Mutations in an antibody Fv directed at a ParD family antitoxin

The target was a bacterial type II toxin-antitoxin system ParD family antitoxin: MPANPATVRVDASLVQDLLVRRDELVRAITAGMASGEWDQVMGPFDGLLGAIKRLEESVSVPGRQAS

The starting Fv, numbered sequentially along each chain, was: VH: EVQLVQSGAEVKKPGSSVKVSCKASGGSFGIKVDSWVRQAPGQGLEWMGVIILIVGETDYAQKFQGRVTITADESTSTAYMELSSLRSEDTAVYYCARLVISSSGPGVIYWGQGTLVTVSS VL: NFMLTQPHSVSESPGKTVTISCTRSSGEIKSHSVQWYQQRPGSAPTTVIYRGNKRPSGVPDRFSGSIDSSSNSASLTISGLKTEDEADYYCQSYDSDGKVTVFGGGTKLTVL

Co-folded model of the target and the binder:
Amino acid sequence: MPANPATVRVDASLVQDLLVRRDELVRAITAGMASGEWDQVMGPFDGLLGAIKRLEESVSVPGRQAS
Amino acid sequence: EVQLVQSGAEVKKPGSSVKVSCKASGGSFGIKVDSWVRQAPGQGLEWMGVIILIVGETDYAQKFQGRVTITADESTSTAYMELSSLRSEDTAVYYCARLVISSSGPGVIYWGQGTLVTVSS
Amino acid sequence: NFMLTQPHSVSESPGKTVTISCTRSSGEIKSHSVQWYQQRPGSAPTTVIYRGNKRPSGVPDRFSGSIDSSSNSASLTISGLKTEDEADYYCQSYDSDGKVTVFGGGTKLTVL
């Protein structure tokens, strides 16, 4: 018997932004490992944290508006 | 100052799996990148793979591809390494090593205390 | 990929200076970060040099690191040798893509 899965609706553009920011960070870290140039890592990191925060806020909805 | 604490020693039979944990306490804000490294008795250091904790992105040494899985929980600052299909030659001390990258660049790599995994019948 | 080659062992008397080499087989050693680790018998490795020549807090200034582009090698130099420096030493660097970590084979330092 399958349990009723817990699901949360999310804005697809927020998920896509998160994935883009994730890819940017991974590339920046990989480049830093390869080249020793690390000044380009914290921007993508901050961007990812911001994307995570925006996604978290989008799913932390107060009581549903009845109107 | 980062302190990494690994799970305790394990004795395993051939063909089974082992999962070692590595939990950090202390340390600075930043991007956490953990490597897993093993050392067979009397041998040198052998890199197994790496994970970027916040995104879960991994790379594995070719030798371990298909047998190793590295995972992480950024919220608890913990990484895990699971090695499957164990053989006697997998007997080794397994280490985690953490790099934290901040605005001033990569810092010092800190090592866990090591976890002895013994594979014997 | 590439190899990092270290001498198997080195020895020197207390108070003297020793240099441990780490030669990269392909790619330029200067283009990638180099770490040096000390491992005393029965203990986990600890970092004594990172990013080629930087010393972590608590590591004595008699430990130094350098890069020589002409021989494509990194070096760990320990001056004023003490008996407590007796350990295995490993260099470590990254491949050109930054995805693979490579350790040198290790060097056993004996302090006579």

Each variant's structure and change in binding were computed predictions, not measurements.

1. The first variant combined VH Phe29 to Met, Gly30 to Ile, Val55 to Tyr and Ile101 to Leu. Originally, VH Phe29 lay against target Phe45 and Leu49, Gly30 grazed target Phe45, Val55 met target Arg22 through packing and a backbone hydrogen bond, and Ile101 contacted target Trp38. The predicted complex was far less tight than the baseline, the starting design. The binder could not be placed reliably, so no individual mutation could be blamed.

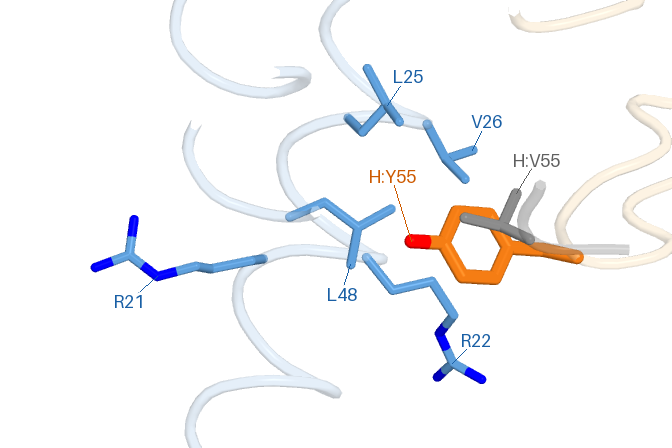
VH Val55 to Tyr near target Arg22, Leu25 and Val26, with the old side chain gray, the new orange and target residues blue. Dashes in these pictures mark polar contacts in a single prediction; the discussion ignores those that don't recur across predictions.

2. VH Val55 to Glu changed the residue beside target Arg22. With it, the modelled binder held the target more firmly and became the baseline. VH Glu55 rested on target Val26, VH Ile54 gained target Arg22 and Val26, and VH Ile52 lost its packing. This rearrangement may have outweighed the glutamate's proximity to the like charge of target Asp23.

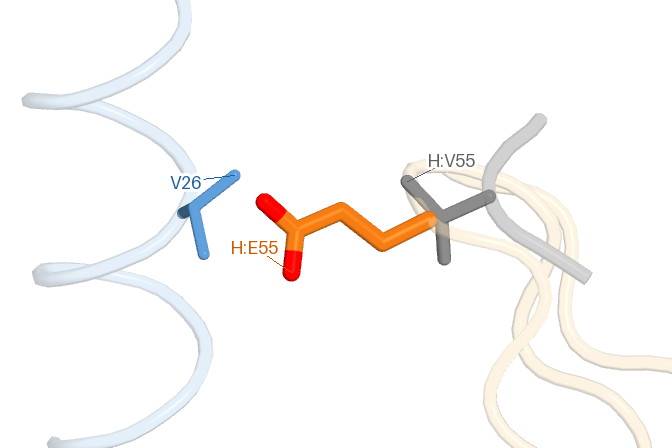
VH Val55 to Glu beside target Val26, with the old binder overlaid on the new pose.

3. VH Glu55 to Val, Glu57 to Asp, Ser102 to Thr and Pro106 to Ala came together. VH Glu55 had touched target Val26, Glu57 lacked a steady partner, Ser102 brushed target Val41 and Phe45, and Pro106 met target Trp38. Assessed for binding, the variant was predicted to be stronger and became the baseline. The pose shifted: VH Asp57 formed a salt bridge with target Arg22, VH Ile52 regained target Val26 and Ile29, and VH Ile54 gained target Phe45. Better hydrophobic packing plausibly contributed, although no mutation was isolated.

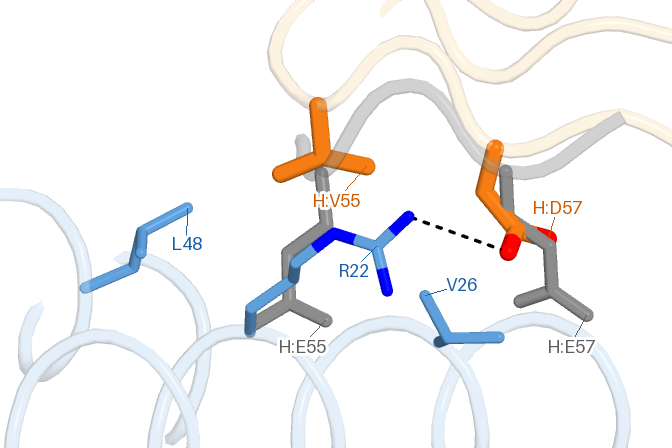
VH Glu55 to Val and Glu57 to Asp near target Arg22 and Val26, with the old binder overlaid on the new pose.

4. VH Asp57 to Tyr replaced the residue that paired with target Arg22 and touched target Val26. Given this mutation, the binder was expected to bind about as well, and the baseline stayed. Tyrosine kept the valine contact without the salt bridge, while VL Lys99 reached target Thr30. The bridge therefore seemed dispensable.

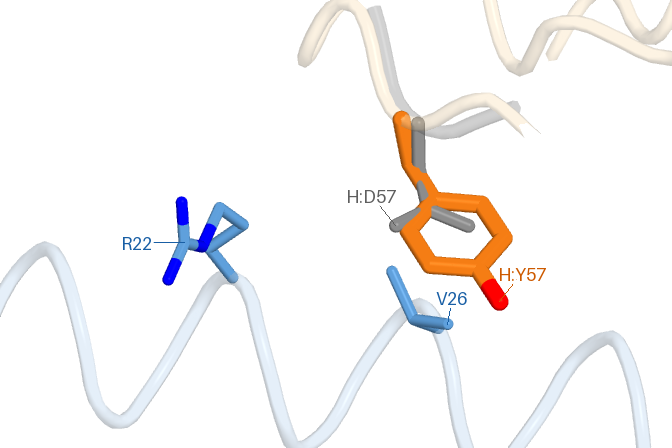
VH Asp57 to Tyr beside target Arg22 and Val26.

5. VH Leu99 to Val shortened a side chain in light contact with target Met33 and Trp38. The mutation was expected to weaken the complex. Valine grazed only the methionine, suggesting that leucine's reach toward the tryptophan was useful.

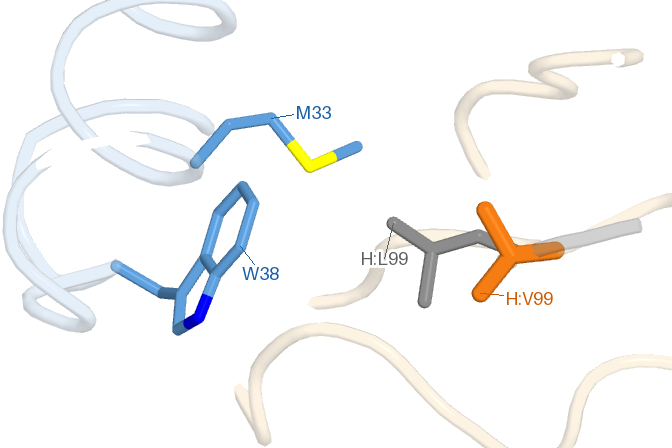
VH Leu99 to Val near target Met33 and Trp38.

6. VH Ile52 to Ala, Ile101 to Ser and Ser103 to Glu accompanied VL His32 to Trp. VH Ile52 had covered target Val26 and Ile29, Ile101 met target Ile29, Trp38 and Val41, and Ser103 skimmed target Met42; VL His32 hydrogen-bonded to the backbone of target Ala34. The computed complex was far less tight than the baseline. No dependable pose emerged, although stripping hydrophobic bulk from both isoleucines was a plausible cause.

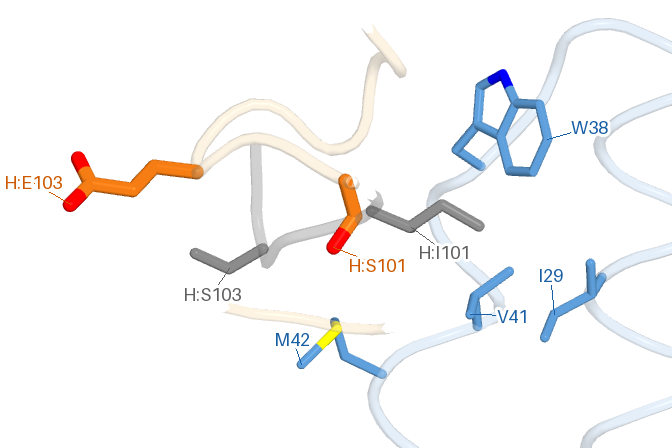
VH Ile101 to Ser and Ser103 to Glu, overlaid on the earlier pose, near target Ile29, Trp38, Val41 and Met42.

7. VH Ile101 to Phe was paired with VL Asp95 to Gly. The isoleucine had nestled among target Ile29, Trp38 and Val41, while the aspartate just reached target Ala34. With both mutations, the modelled binder held the target less firmly. VH Phe101 lost target Ile29, and the VH Asp57 salt bridge disappeared. A flat ring may have fitted this patch less well than a branched chain, though the glycine could also have contributed.

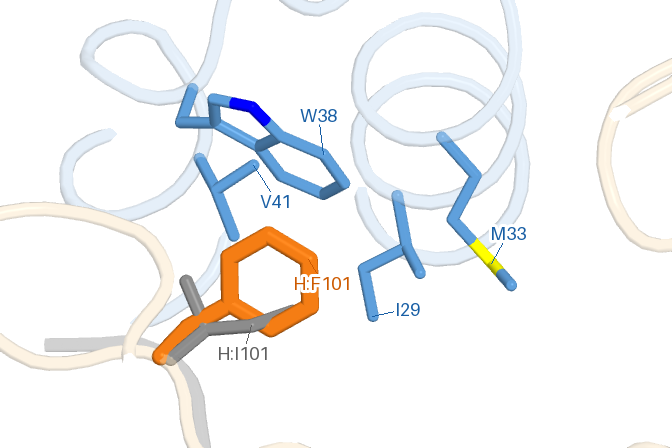
VH Ile101 to Phe among target Ile29, Met33, Trp38 and Val41.

8. VH Val33 to Ile and Ile101 to Val joined VL Ser33 to Ala and Val100 to Gly. VH Val33 had contacted target Met33, and VH Ile101 its hydrophobic patch; VL Ser33 brushed target Met33 and Gly36, while VL Val100 had no regular partner. Predicted binding was about as strong as that of the baseline, which was retained. VH Ile33 and Val101 both met target Trp38. VH Ile31 picked up target Ile29 and Val41, perhaps compensating for the shorter VH Val101.

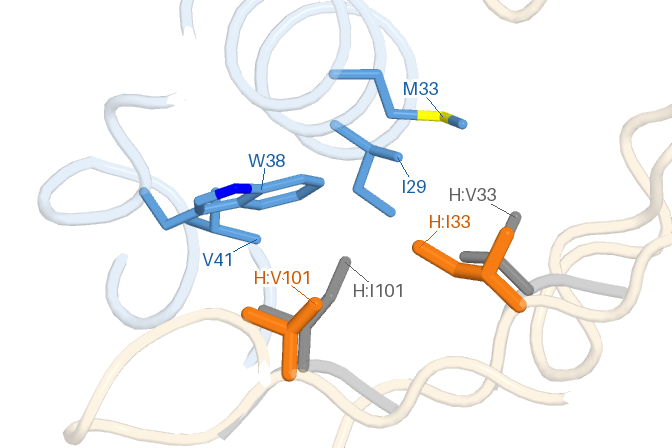
VH Ile101 to Val and Val33 to Ile near target Ile29, Met33, Trp38 and Val41.

9. VH Ile31 to Glu altered a residue lying against target Phe45. Given this mutation, the binder was predicted to bind far worse. Glutamate still touched target Phe45 and added target Ile29, while VH Ala106 lost target Trp38. The likely cost was drawing a charged group out of water onto a hydrophobic surface.

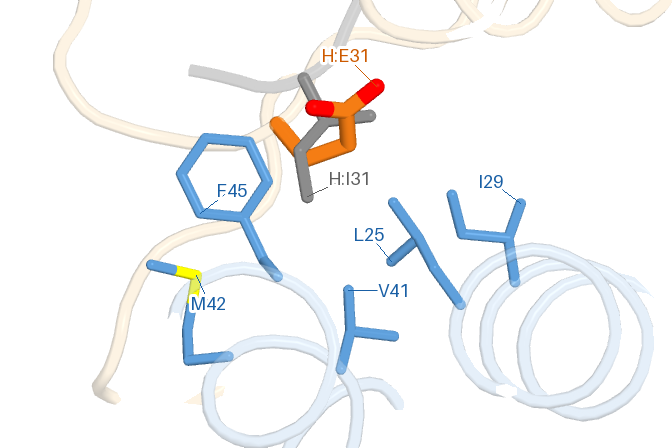
VH Ile31 to Glu near target Ile29, Val41 and Phe45.

10. VL His32 to Trp, Arg51 to Val, Tyr94 to Ile and Gly98 to Trp were combined. VL His32 had bonded to target Ala34 and VL Tyr94 leaned on target Met33. VL Arg51 grazed target Gly36 and Trp38, and VL Gly98 skimmed target Thr30, Met33 and Ala34. The set was expected to weaken the complex. VL Trp98 contacted target Ile29, Thr30 and Met33, hydrogen-bonding to the threonine, but VL Trp32 and Ile94 only brushed target Met33. The new contacts apparently did not repay those lost.

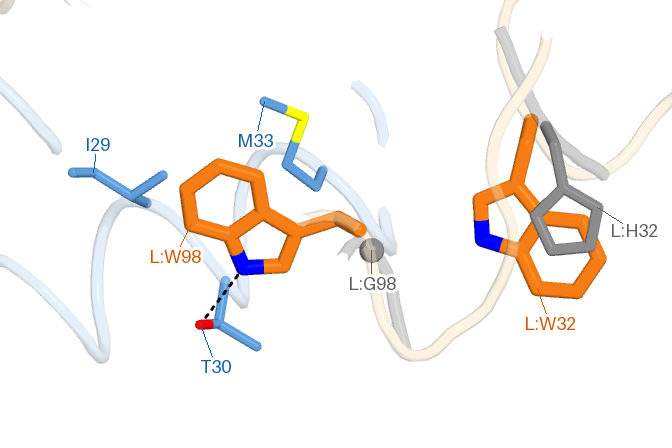
VL Gly98 to Trp and His32 to Trp near target Ile29, Thr30 and Met33, with the old binder overlaid on the new pose.

11. VH Thr102 to Ser and Ala106 to Pro restored two starting residues. The threonine had lightly touched target Met42, and the alanine sat against target Trp38. The predicted complex was less tight than the baseline. Both local contacts persisted, but VH Ile101 lost target Val41 and VH Asp57 its salt bridge. One or both of the replaced residues therefore seemed helpful, perhaps by shaping the CDR-H3 loop.

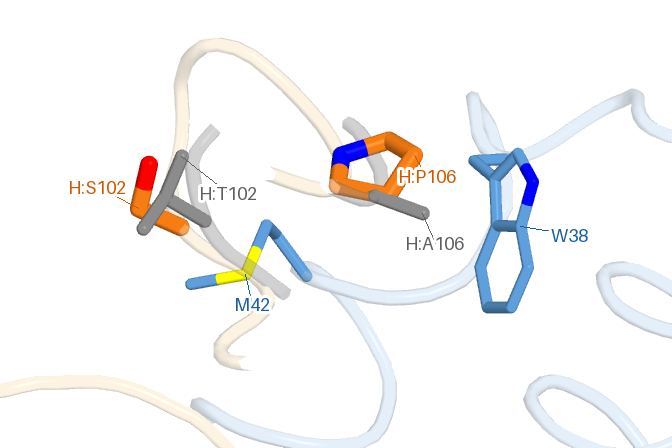
VH Ala106 to Pro and Thr102 to Ser beside target Trp38 and Met42.

12. VH Ile31 to Gln came with VL Arg51 to Leu. The isoleucine had rested on target Phe45, and the arginine skirted target Gly36 and Trp38. With these mutations, the modelled binder held the target far less firmly. VH Gln31 kept its partner and VL Leu51 packed more closely, although VH Ala106 lost target Trp38. Together with variant 9, this suggested that polarity at VH position 31 was costly even without charge, but the leucine's effect was not separated.

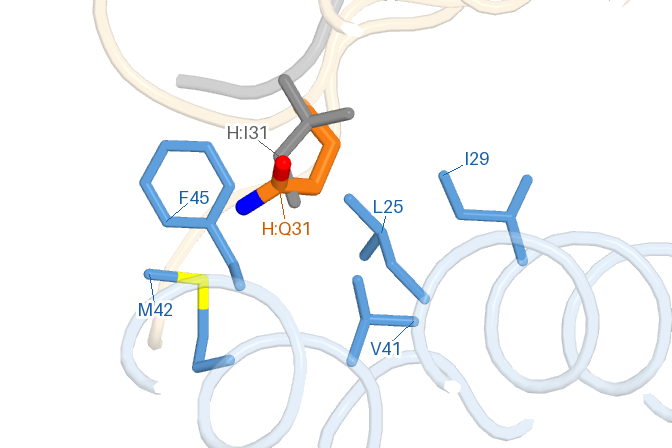
VH Ile31 to Gln near target Ile29, Val41 and Phe45.

13. This variant carried VH Asp34 to Ala, Asp57 to Glu, Ile101 to Val and Thr102 to Ser. VH Asp34 had no lasting target contact, Asp57 paired with target Arg22, Ile101 occupied its patch, and Thr102 grazed target Met42. Binding was computed to be weaker than the baseline's. VH Glu57 preserved the salt bridge, but VH Val101 retained only target Trp38, VH Ala106 lost that tryptophan, and VL His32 lost its hydrogen bond. These losses may have added up.

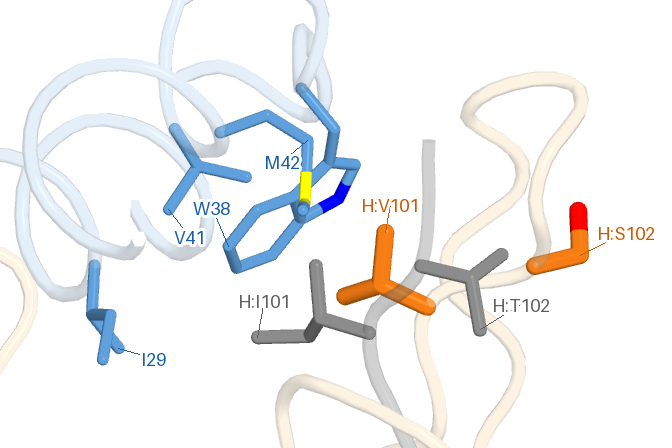
VH Ile101 to Val and Thr102 to Ser near target Ile29, Trp38, Val41 and Met42.

14. VH Val55 to Asp and VL Tyr94 to Val replaced residues lying against target Arg22 and Met33, respectively. Given both, the binder was expected to bind far worse. VH Asp55 touched target Arg22 and Val26, and VL Val94 met target Ala34 instead of Met33. VH Ile54 lost target Phe45, and VH Asp57 its salt bridge. Since glutamate at VH position 55 had been favorable in variant 2, charge alone seemed an insufficient explanation; aspartate's shorter reach or the missing tyrosine ring may have mattered.

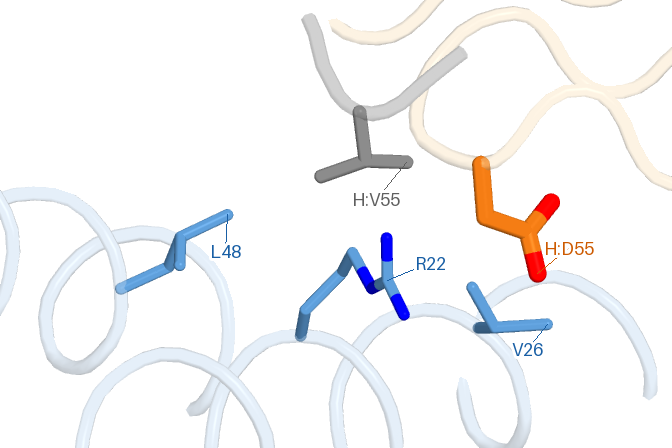
VH Val55 to Asp near target Arg22, Val26 and Leu48.

15. VH Asp34 to Ala, Asp57 to Glu and Ile101 to Val recurred, with the same prior contacts as in variant 13, alongside VH Ala106 to Ser, whose alanine had met target Trp38. The combination was expected to weaken the complex greatly. The salt bridge survived, but VH Ser106 made no stable contact and VH Val101 held only target Trp38. The larger loss than in variant 13 hinted that a hydroxyl suited the tryptophan's surroundings poorly, although the two also differed at VH position 102.

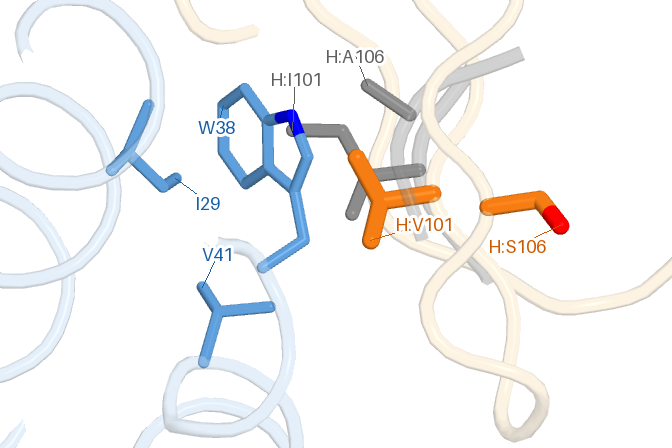
VH Ile101 to Val and Ala106 to Ser near target Ile29, Trp38 and Val41.

16. VH Phe29 to Ser was paired with VL Ser31 to Val. In the baseline, the phenylalanine no longer engaged the target steadily, and the serine brushed target Ala34 and Ser35. The predicted complex was tighter, and this variant became the baseline. VH Ser29 grazed target Phe45, VL Val31 had no consistent partner, and VL His32 moved from target Ala34 to Gly36, giving up its hydrogen bond. These contacts did not readily explain the gain.

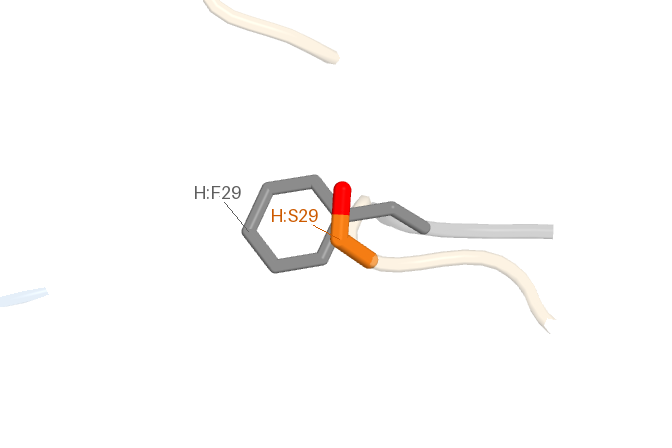
VH Phe29 to Ser, with no target residue near enough to be drawn.

Variant 16 was the best design overall, with predicted binding far better than at the start. It carried VH Phe29 to Ser, Glu57 to Asp, Ser102 to Thr and Pro106 to Ala, plus VL Ser31 to Val, and its interface was modelled with confidence.

Its sequence was: VH: EVQLVQSGAEVKKPGSSVKVSCKASGGSSGIKVDSWVRQAPGQGLEWMGVIILIVGDTDYAQKFQGRVTITADESTSTAYMELSSLRSEDTAVYYCARLVITSSGAGVIYWGQGTLVTVSS VL: NFMLTQPHSVSESPGKTVTISCTRSSGEIKVHSVQWYQQRPGSAPTTVIYRGNKRPSGVPDRFSGSIDSSSNSASLTISGLKTEDEADYYCQSYDSDGKVTVFGGGTKLTVL

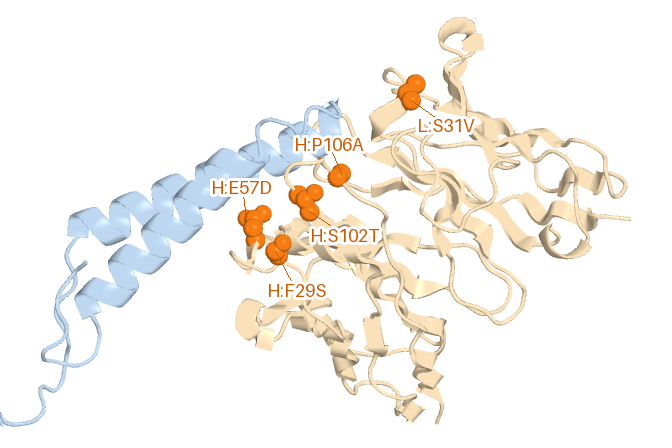
The final complex, with the target pale blue, the binder pale orange and side chains differing from the start as orange spheres.

The predictions favored a largely hydrophobic grip on the target's helices: VH Ile31 and Ile54 on target Phe45, VH Ile52 on target Val26 and Ile29, VH Ile101 among target Ile29, Trp38 and Val41, and the ring of VL Tyr94 on target Met33. Near target Trp38, they preferred leucine to valine at VH position 99, and the pairing of VH Thr102 with Ala106. The edge by target Arg22 was more permissive: VH Val55 and Asp57 served there, but tyrosine could replace the aspartate and its salt bridge.

The clearest thing to avoid was a charged, and probably any polar, side chain at VH position 31. Combinations that put serine at VH position 101 or 106, shrank VH Ile52 or removed the VL Tyr94 ring were also disfavored, although those mutations were never tested alone.